# Refining a minibinder against an M24 family metallopeptidase

An arginine on one helix of the target, an M24 family metallopeptidase from Rhodobacterales, offers a binder several kinds of grip: a charged tip, a long stem to pack against and a backbone open to hydrogen bonding. The 94-residue minibinder studied here uses them all. Every structure and every change in binding below is a computed prediction, unconfirmed by measurement.

Target sequence: MTITQDDELQGLSVIGRIVANTVHAMSRALEPGITTQELDEIGRALLDAAGAVSAPEATYDFPGATCISVNEEIAHGIPGARVIKAGDLVNIDVSASKDGFFADTGATFQVPPVK

Starting binder: SDLPEMLEEHFSVSKDKKKGKYASMDFEYYLSKANKKFKEAGKHKAKKMSPKELKRLKKALDKLKKEGVKVELKESKEGISINLDFDPKDFFNQ

Predicted structure:
Amino acid sequence: MTITQDDELQGLSVIGRIVANTVHAMSRALEPGITTQELDEIGRALLDAAGAVSAPEATYDFPGATCISVNEEIAHGIPGARVIKAGDLVNIDVSASKDGFFADTGATFQVPPVK
Amino acid sequence: SDLPEMLEEHFSVSKDKKKGKYASMDFEYYLSKANKKFKEAGKHKAKKMSPKELKRLKKALDKLKKEGVKVELKESKEGISINLDFDPKDFFNQ
């Protein structure tokens, strides 16, 4: 193992853990009544606290820190005033960078209660 | 159920702007080899949040704490410091 390999492994591990932690924490904020903007604010707080930069925001001025898509009706997942409801399918996609390392993770959640 | 059911997931890491090859196994491999330098994340501050935003954040973090995630949150005049310490593969391998 060289210093270069160890630094790359640590950088990839750090950013990978940051984005995974962010999706996980955001999923625990999912509940009926939260807006996608409010959910994105949690994501932004976690990225900022980790020293990570939102890749969509930094690369093409995406109007949010994270991509949040509700049901199939939301194609581009821009956080905003949309209110999440029980039974919704919510995709949370977090792409960020730190120290030249990038990670992209996401998951789809169904918001309880489900009918 | 009081927790959202996770239906699908994806994960990838890369150096540079390009997405690396996606593989949950690659993520687990990198985490197993990583130095524990993630604690530097606690040195960065999120900007100030409104009382409502902070309450929402704390509620989400409390749920993580009940699941066994080590969560540290510190508030100061300069902002909010957050540190989470859990193995993300436990989240994605469900």

That arginine, R28, meets the binder's second helix, while the binder's first strand pairs with a target strand running to Q110. Each variant edits the best binder so far, called the reference, and is compared with it.

## 1. D16E, A60I and P88A

Binder D16 makes a backbone hydrogen bond with target G100. A60, in the second helix, rests on target R28 and A29, and P88, in the third, on target R17 and A20. Together the edits are predicted to leave a far poorer binder, and the reference stands.

No reliable complex emerges. Isoleucine may be too bulky for the alanine's place, but the edits cannot be judged separately.

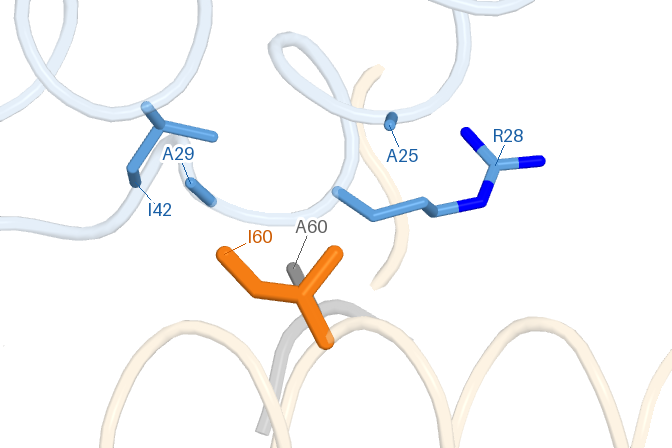
A60I beside target A25, R28, A29 and I42, with the old side chain gray, the new one orange and target residues blue. Here and below, any dashes link polar atoms that lie close in one sampled model; the text follows the consensus of the predictions, so the two can differ.

## 2. L3Y, A41F and A46H

Among these binder loop residues, L3 touches target R28, A46 touches target A45, and A41 has no lasting partner. The computed verdict is that the set destabilizes binding, so it is dropped.

Y3 still meets R28 and F41 remains unengaged, but H46 loses its contact, and binder D85 loses a salt bridge to target R17. Histidine perhaps fits poorly where a methyl group sufficed.

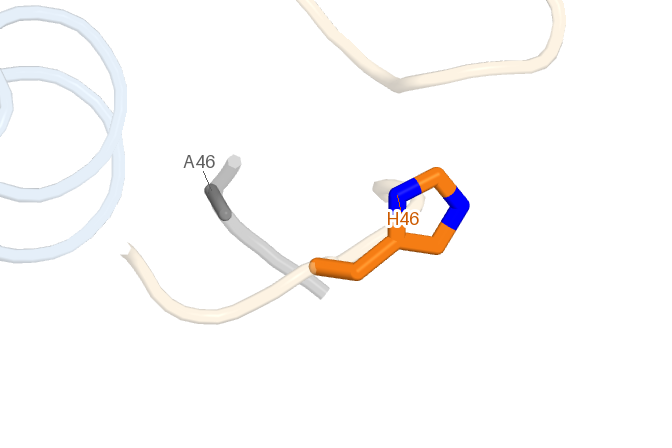
A46H, with the old binder laid onto the new pose.

## 3. P4M, A60E and E67T

Binder P4 nestles against target L30, F109 and P112. In the second helix, A60 lies on target R28 and A29, while E67 hydrogen-bonds to target H24 and pairs with R28. The predicted consequence is greatly weakened binding, and the edits are discarded.

The binder cannot be placed with confidence. Threonine cannot preserve the salt bridge, glutamate may crowd position 60, and methionine lacks proline's rigidity; any of these could contribute.

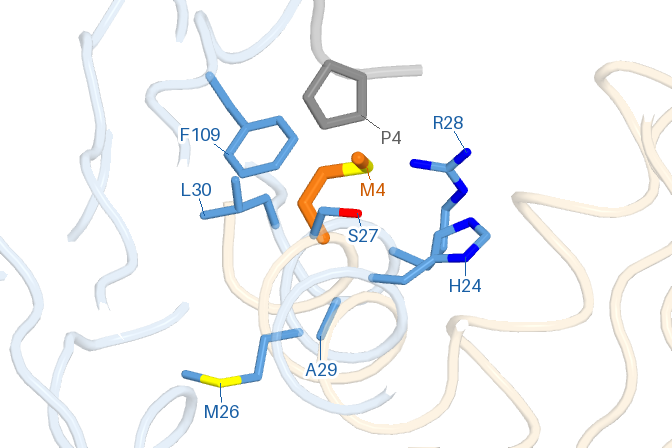
P4M laid onto the earlier pose, near target residues including S27, R28, L30 and F109.

## 4. R56K

R56, in the binder's second helix, lies against target I34, E38 and I42 and forms a salt bridge with E38. The edit is a predicted gain for binding, and this variant becomes the reference.

K56 still touches I34 and E38, but binder K52 takes over the salt bridge, and binder M49 and L57 now reach I42. The slimmer lysine may let its neighbors settle onto this hydrophobic residue. That apparently outweighs the contacts that binder E67, L84 and D85 lose with target H24, N21 and R17, respectively.

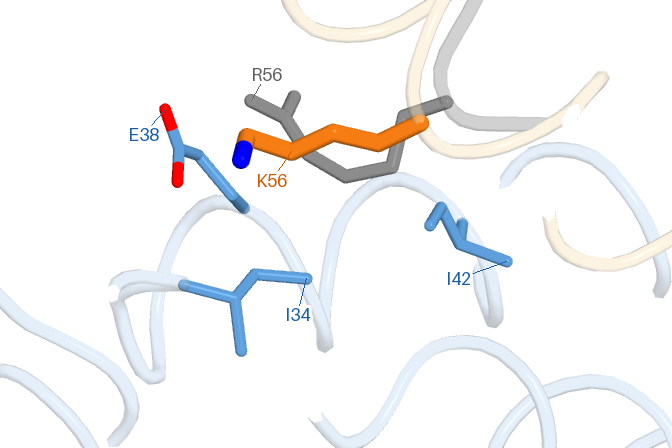
R56K beside target I34, E38 and I42.

## 5. F38Y

Binder loop residue F38 leans on target V14, R17 and I18. Calculations indicate that adding a hydroxyl is roughly neutral toward complex formation, so phenylalanine stays.

Y38 keeps V14 and exchanges the other partners for target K98, seemingly an even trade.

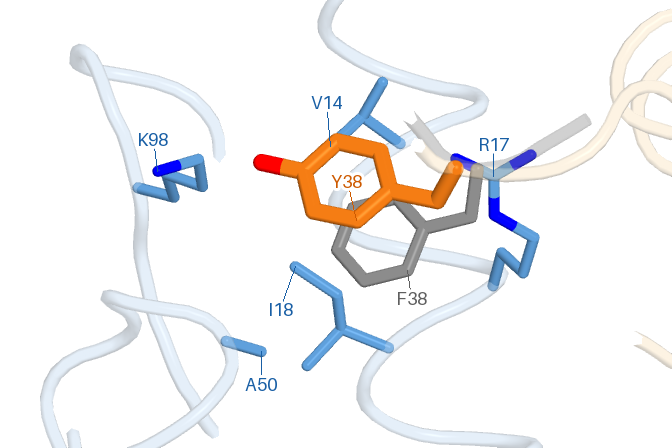
F38Y among target V14, R17, I18, A50 and K98.

## 6. K17M, K36N and H44L

In the binder's loops, K17 touches target F102, the K36 backbone hydrogen-bonds to target R17, and H44 covers target A49, A50 and G51. The edits leave a much weaker predicted binder and are not kept.

None of the new residues holds a steady contact, and binder F38 and K59 slip off target V14 and E31. The loops seem to disengage, though which edit is responsible is unclear.

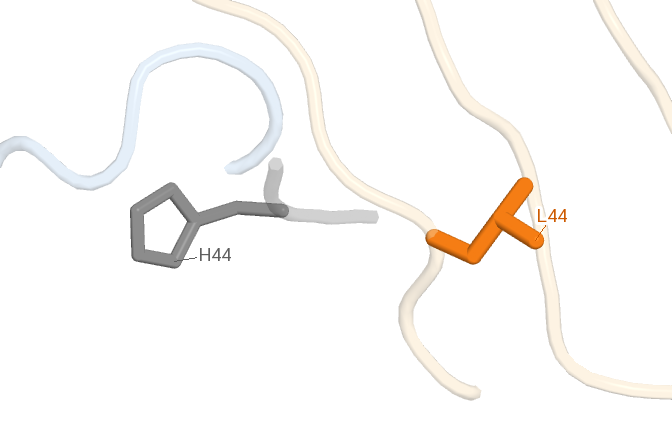
H44L, with the old binder laid onto the new pose.

## 7. K45Y, M49Q and L64I

Binder K45 grazes target D48 and A49, M49 meets target I42 and A45, and helical L64 sits against target H24, A25 and R28. Against the reference, this variant is predicted to bind far more poorly and is set aside.

There is no dependable pose to inspect. Glutamine makes a hydrophobic contact polar, and isoleucine branches closer to the helix backbone than leucine does; either might disturb the packing.

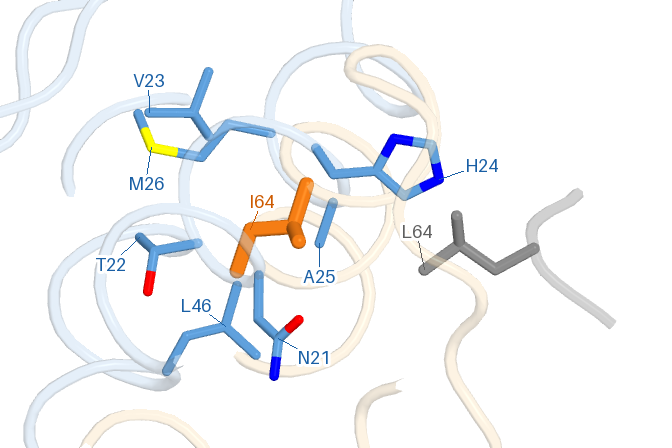
L64I laid onto the earlier pose, near target residues including N21, H24, A25 and L46.

## 8. I82K

I82, on the binder's third strand, presses against target A45, L46 and A49. The modelled verdict on lysine is strongly destabilizing for binding, and isoleucine is retained.

No convincing complex forms, and here a single edit is responsible. The likely cause is a charge placed against nonpolar side chains, which cannot compensate for the water it must shed.

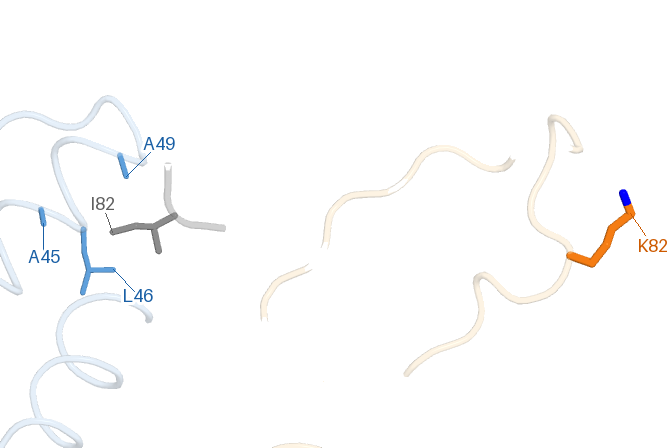
I82K laid onto the earlier pose, beside target A45, L46 and A49.

## 9. E9Y, F38Y and K45Y

E9, on the binder's first strand, touches target A107. Binder F38 lies on target V14, R17 and I18, and K45 skims target D48 and A49. The expected consequence is strengthened binding, and all three tyrosines enter the reference.

Y9 keeps A107, Y38 meets target Q10 and V14, and Y45 remains peripheral. Elsewhere, binder K15 gains a salt bridge to target E8, A34 reaches target S13, and E67 recovers its hydrogen bond to target H24. Since F38Y alone is about neutral, the benefit probably involves the other tyrosines or the combination.

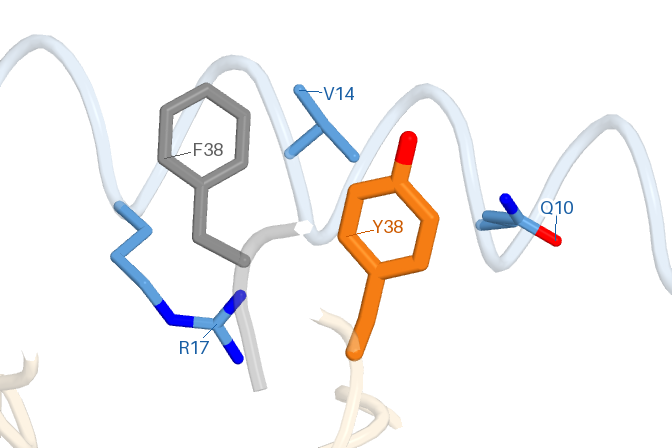
F38Y near target Q10, V14 and R17, with the old binder laid onto the new pose.

## 10. E40I

Binder loop residue E40 only brushes target V14 and A50. The edit amounts to a large predicted loss for binding, and the reference is unchanged.

I40 settles onto A50, but binder H44 loses target A49 and A50, and binder A34 leaves target S13. In this setting, the new contact seems to come at the expense of the surrounding loop.

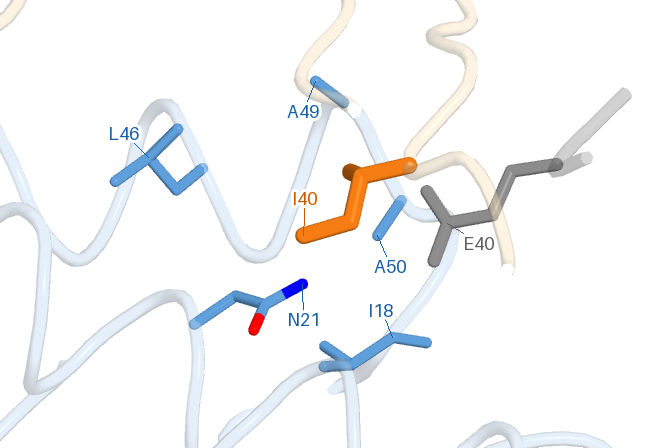
E40I near target I18, N21, L46, A49 and A50, with the old binder laid onto the new pose.

## 11. M6L

M6, on the binder's first strand, contacts target A107 and F109. Calculations indicate that leucine makes little difference to complex formation, so the edit is not adopted.

L6 keeps the same partners, suggesting that either hydrophobic side chain serves. Binder L7 gains packing with target T108, and D85 a salt bridge with target R17, without evident benefit.

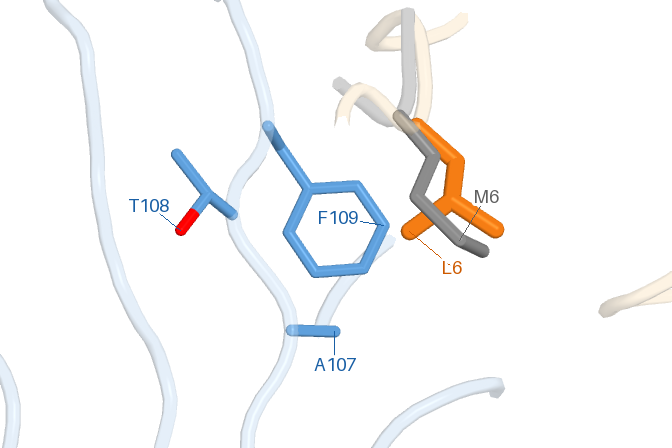
M6L beside target A107, T108 and F109.

## 12. K56Q, L57F and I82E

Binder K56 touches target I34 and E38, L57 touches target I42, and I82 covers target A45, L46 and A49. These edits leave a far weaker binder in the prediction and are rejected.

The variant finds no trustworthy pose. Charge at position 82 is the leading suspect, given I82K, although removing a positive charge near E38 or enlarging residue 57 may also matter.

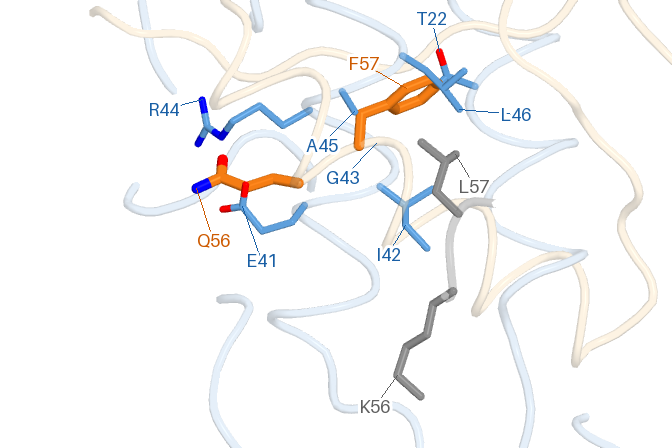
K56Q and L57F laid onto the earlier pose, near target residues including E41, I42, A45 and L46.

## 13. S24D, E40I and E53T

Binder S24 has no regular target partner, and E40 lightly touches target V14 and A50. E53, in the second helix, lies against the like-charged target E41. The edits are predicted to make a better binder, which becomes the reference.

T53 hydrogen-bonds to E41, I40 contacts target I18 and A50, and D24 stays unengaged. Binder K56 gains a salt bridge to target E38, and K36 and Y38 engage target S13, though M49 leaves target A45. Relief of charge repulsion is a plausible explanation, but E53T is never tested alone. E40I, so unfavorable by itself, is evidently tolerated or outweighed in this company.

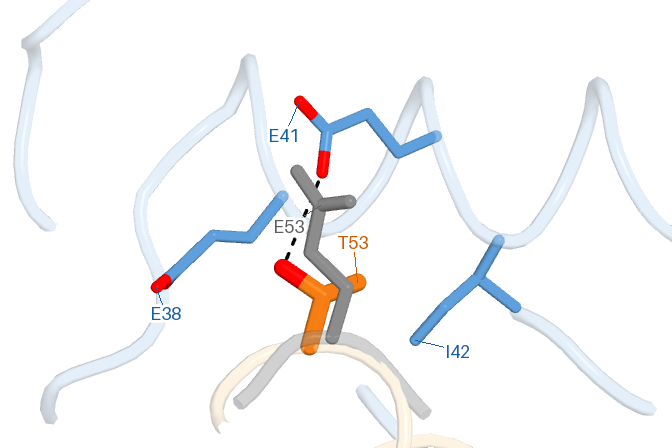
E53T beside target E38, E41 and I42.

## 14. Y45A

Binder Y45 makes only glancing contact with target D48 and A49. Removing its ring is computed to destabilize binding, so tyrosine stays.

The alanine grazes the same residues, so direct contacts do not explain the result. Binder H44 loses target A50 and K36 its bond to target S13, while binder Y22 and K33 reach target E8 and L9. The ring may help hold the loop in shape.

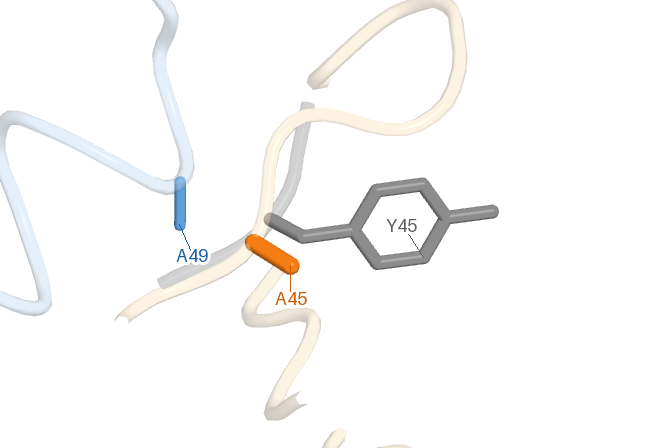
Y45A beside target A49.

## 15. E5R

E5, on the binder's first strand, pairs backbone to backbone with target Q110. The predicted consequence of reversing its charge is essentially preserved binding, and the reference keeps glutamate.

R5 makes the same hydrogen bond, probably because this contact does not use the side chain.

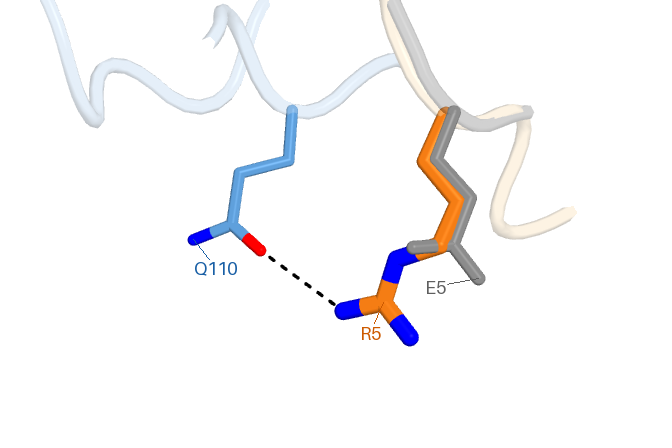
E5R beside target Q110.

## 16. F11Y, N35E and L64Q

Binder strand residue F11 rests on target G16 and T105, loop residue N35 brushes target S13, and L64 contacts target H24, A25 and R28. Taken together, the edits are a modelled loss for binding and are dropped.

Each adds a hydrogen bond: Y11 to the G16 backbone, E35 through its own backbone to S13, and Q64 to H24. However, Q64 loses R28, binder K36 loses its bond to S13, and binder K56 and K63 lose salt bridges to target E38 and E31. The new bonds apparently do not repay the lost packing and charge pairing.

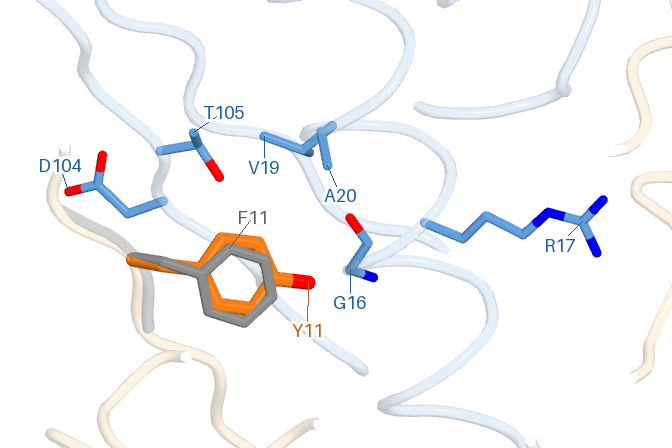
F11Y among target G16, R17, V19, A20, D104 and T105.

## 17. Y38Q, H44S and L57Y

Binder Y38 spans target L9, Q10 and S13, H44 covers target A49 to G51, and L57 meets target I42. Calculations indicate that the edits strongly disfavor complex formation, and the reference stands.

Q38 retains only Q10, while S44 keeps A49 and hydrogen-bonds to the backbone of target D48. Y57 extends over I42 to target L46, but binder I82 loses target A45 and A49. The smaller loop residues cover less surface, and the tyrosine may displace I82.

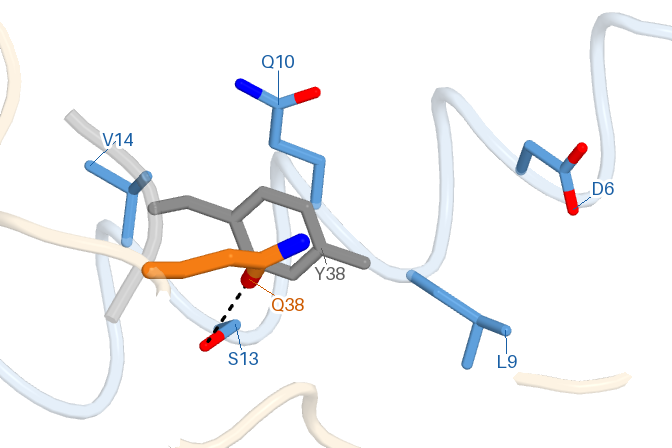
Y38Q near target D6, L9, Q10, S13 and V14.

## The resulting design

The best design is variant 13, which carries E9Y, S24D, F38Y, E40I, K45Y, E53T and R56K. It has a confidently modelled interface and is predicted to bind far better than the starting binder.

Final binder: SDLPEMLEYHFSVSKDKKKGKYADMDFEYYLSKANKKYKIAGKHYAKKMSPKTLKKLKKALDKLKKEGVKVELKESKEGISINLDFDPKDFFNQ

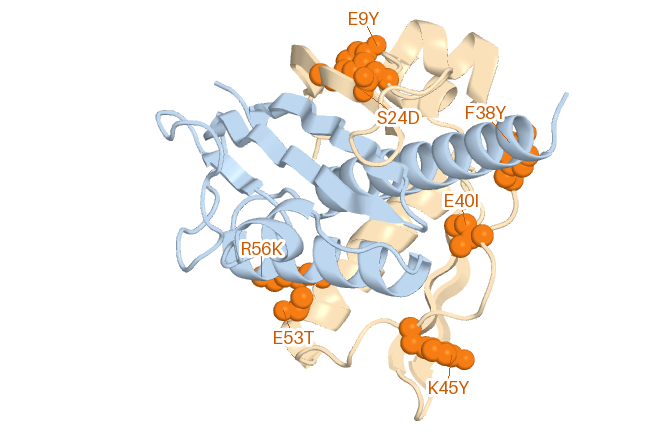
The whole final complex, with the target pale blue, the binder pale orange and side chains that differ from the start as orange spheres.

## What this target wants

The predictions favor a binder whose residues 5 to 16 pair along target G100 to Q110, with binder H10 adding hydrogen bonds and F11 packing. Position 5 accepts either charge, and position 6 takes methionine or leucine.

Against the target helices, they favor well-fitted nonpolar side chains. The clearest case is binder I82 on target A45, L46 and A49. Binder L57 on target I42, and binder A60 and L64 near target R28, also seem worth preserving, though that evidence comes from combined edits. Facing acidic target E38 and E41, the favored design has lysine at 56 and an uncharged hydrogen-bonding residue at 53. Its loop keeps an aromatic at 38, histidine at 44 and tyrosine at 45.

The predictions argue against charge at position 82, trimming residue 45 to alanine, and introducing I40 on its own. More tentatively, they discourage adding bulk at close contacts and trading established packing for extra hydrogen bonds.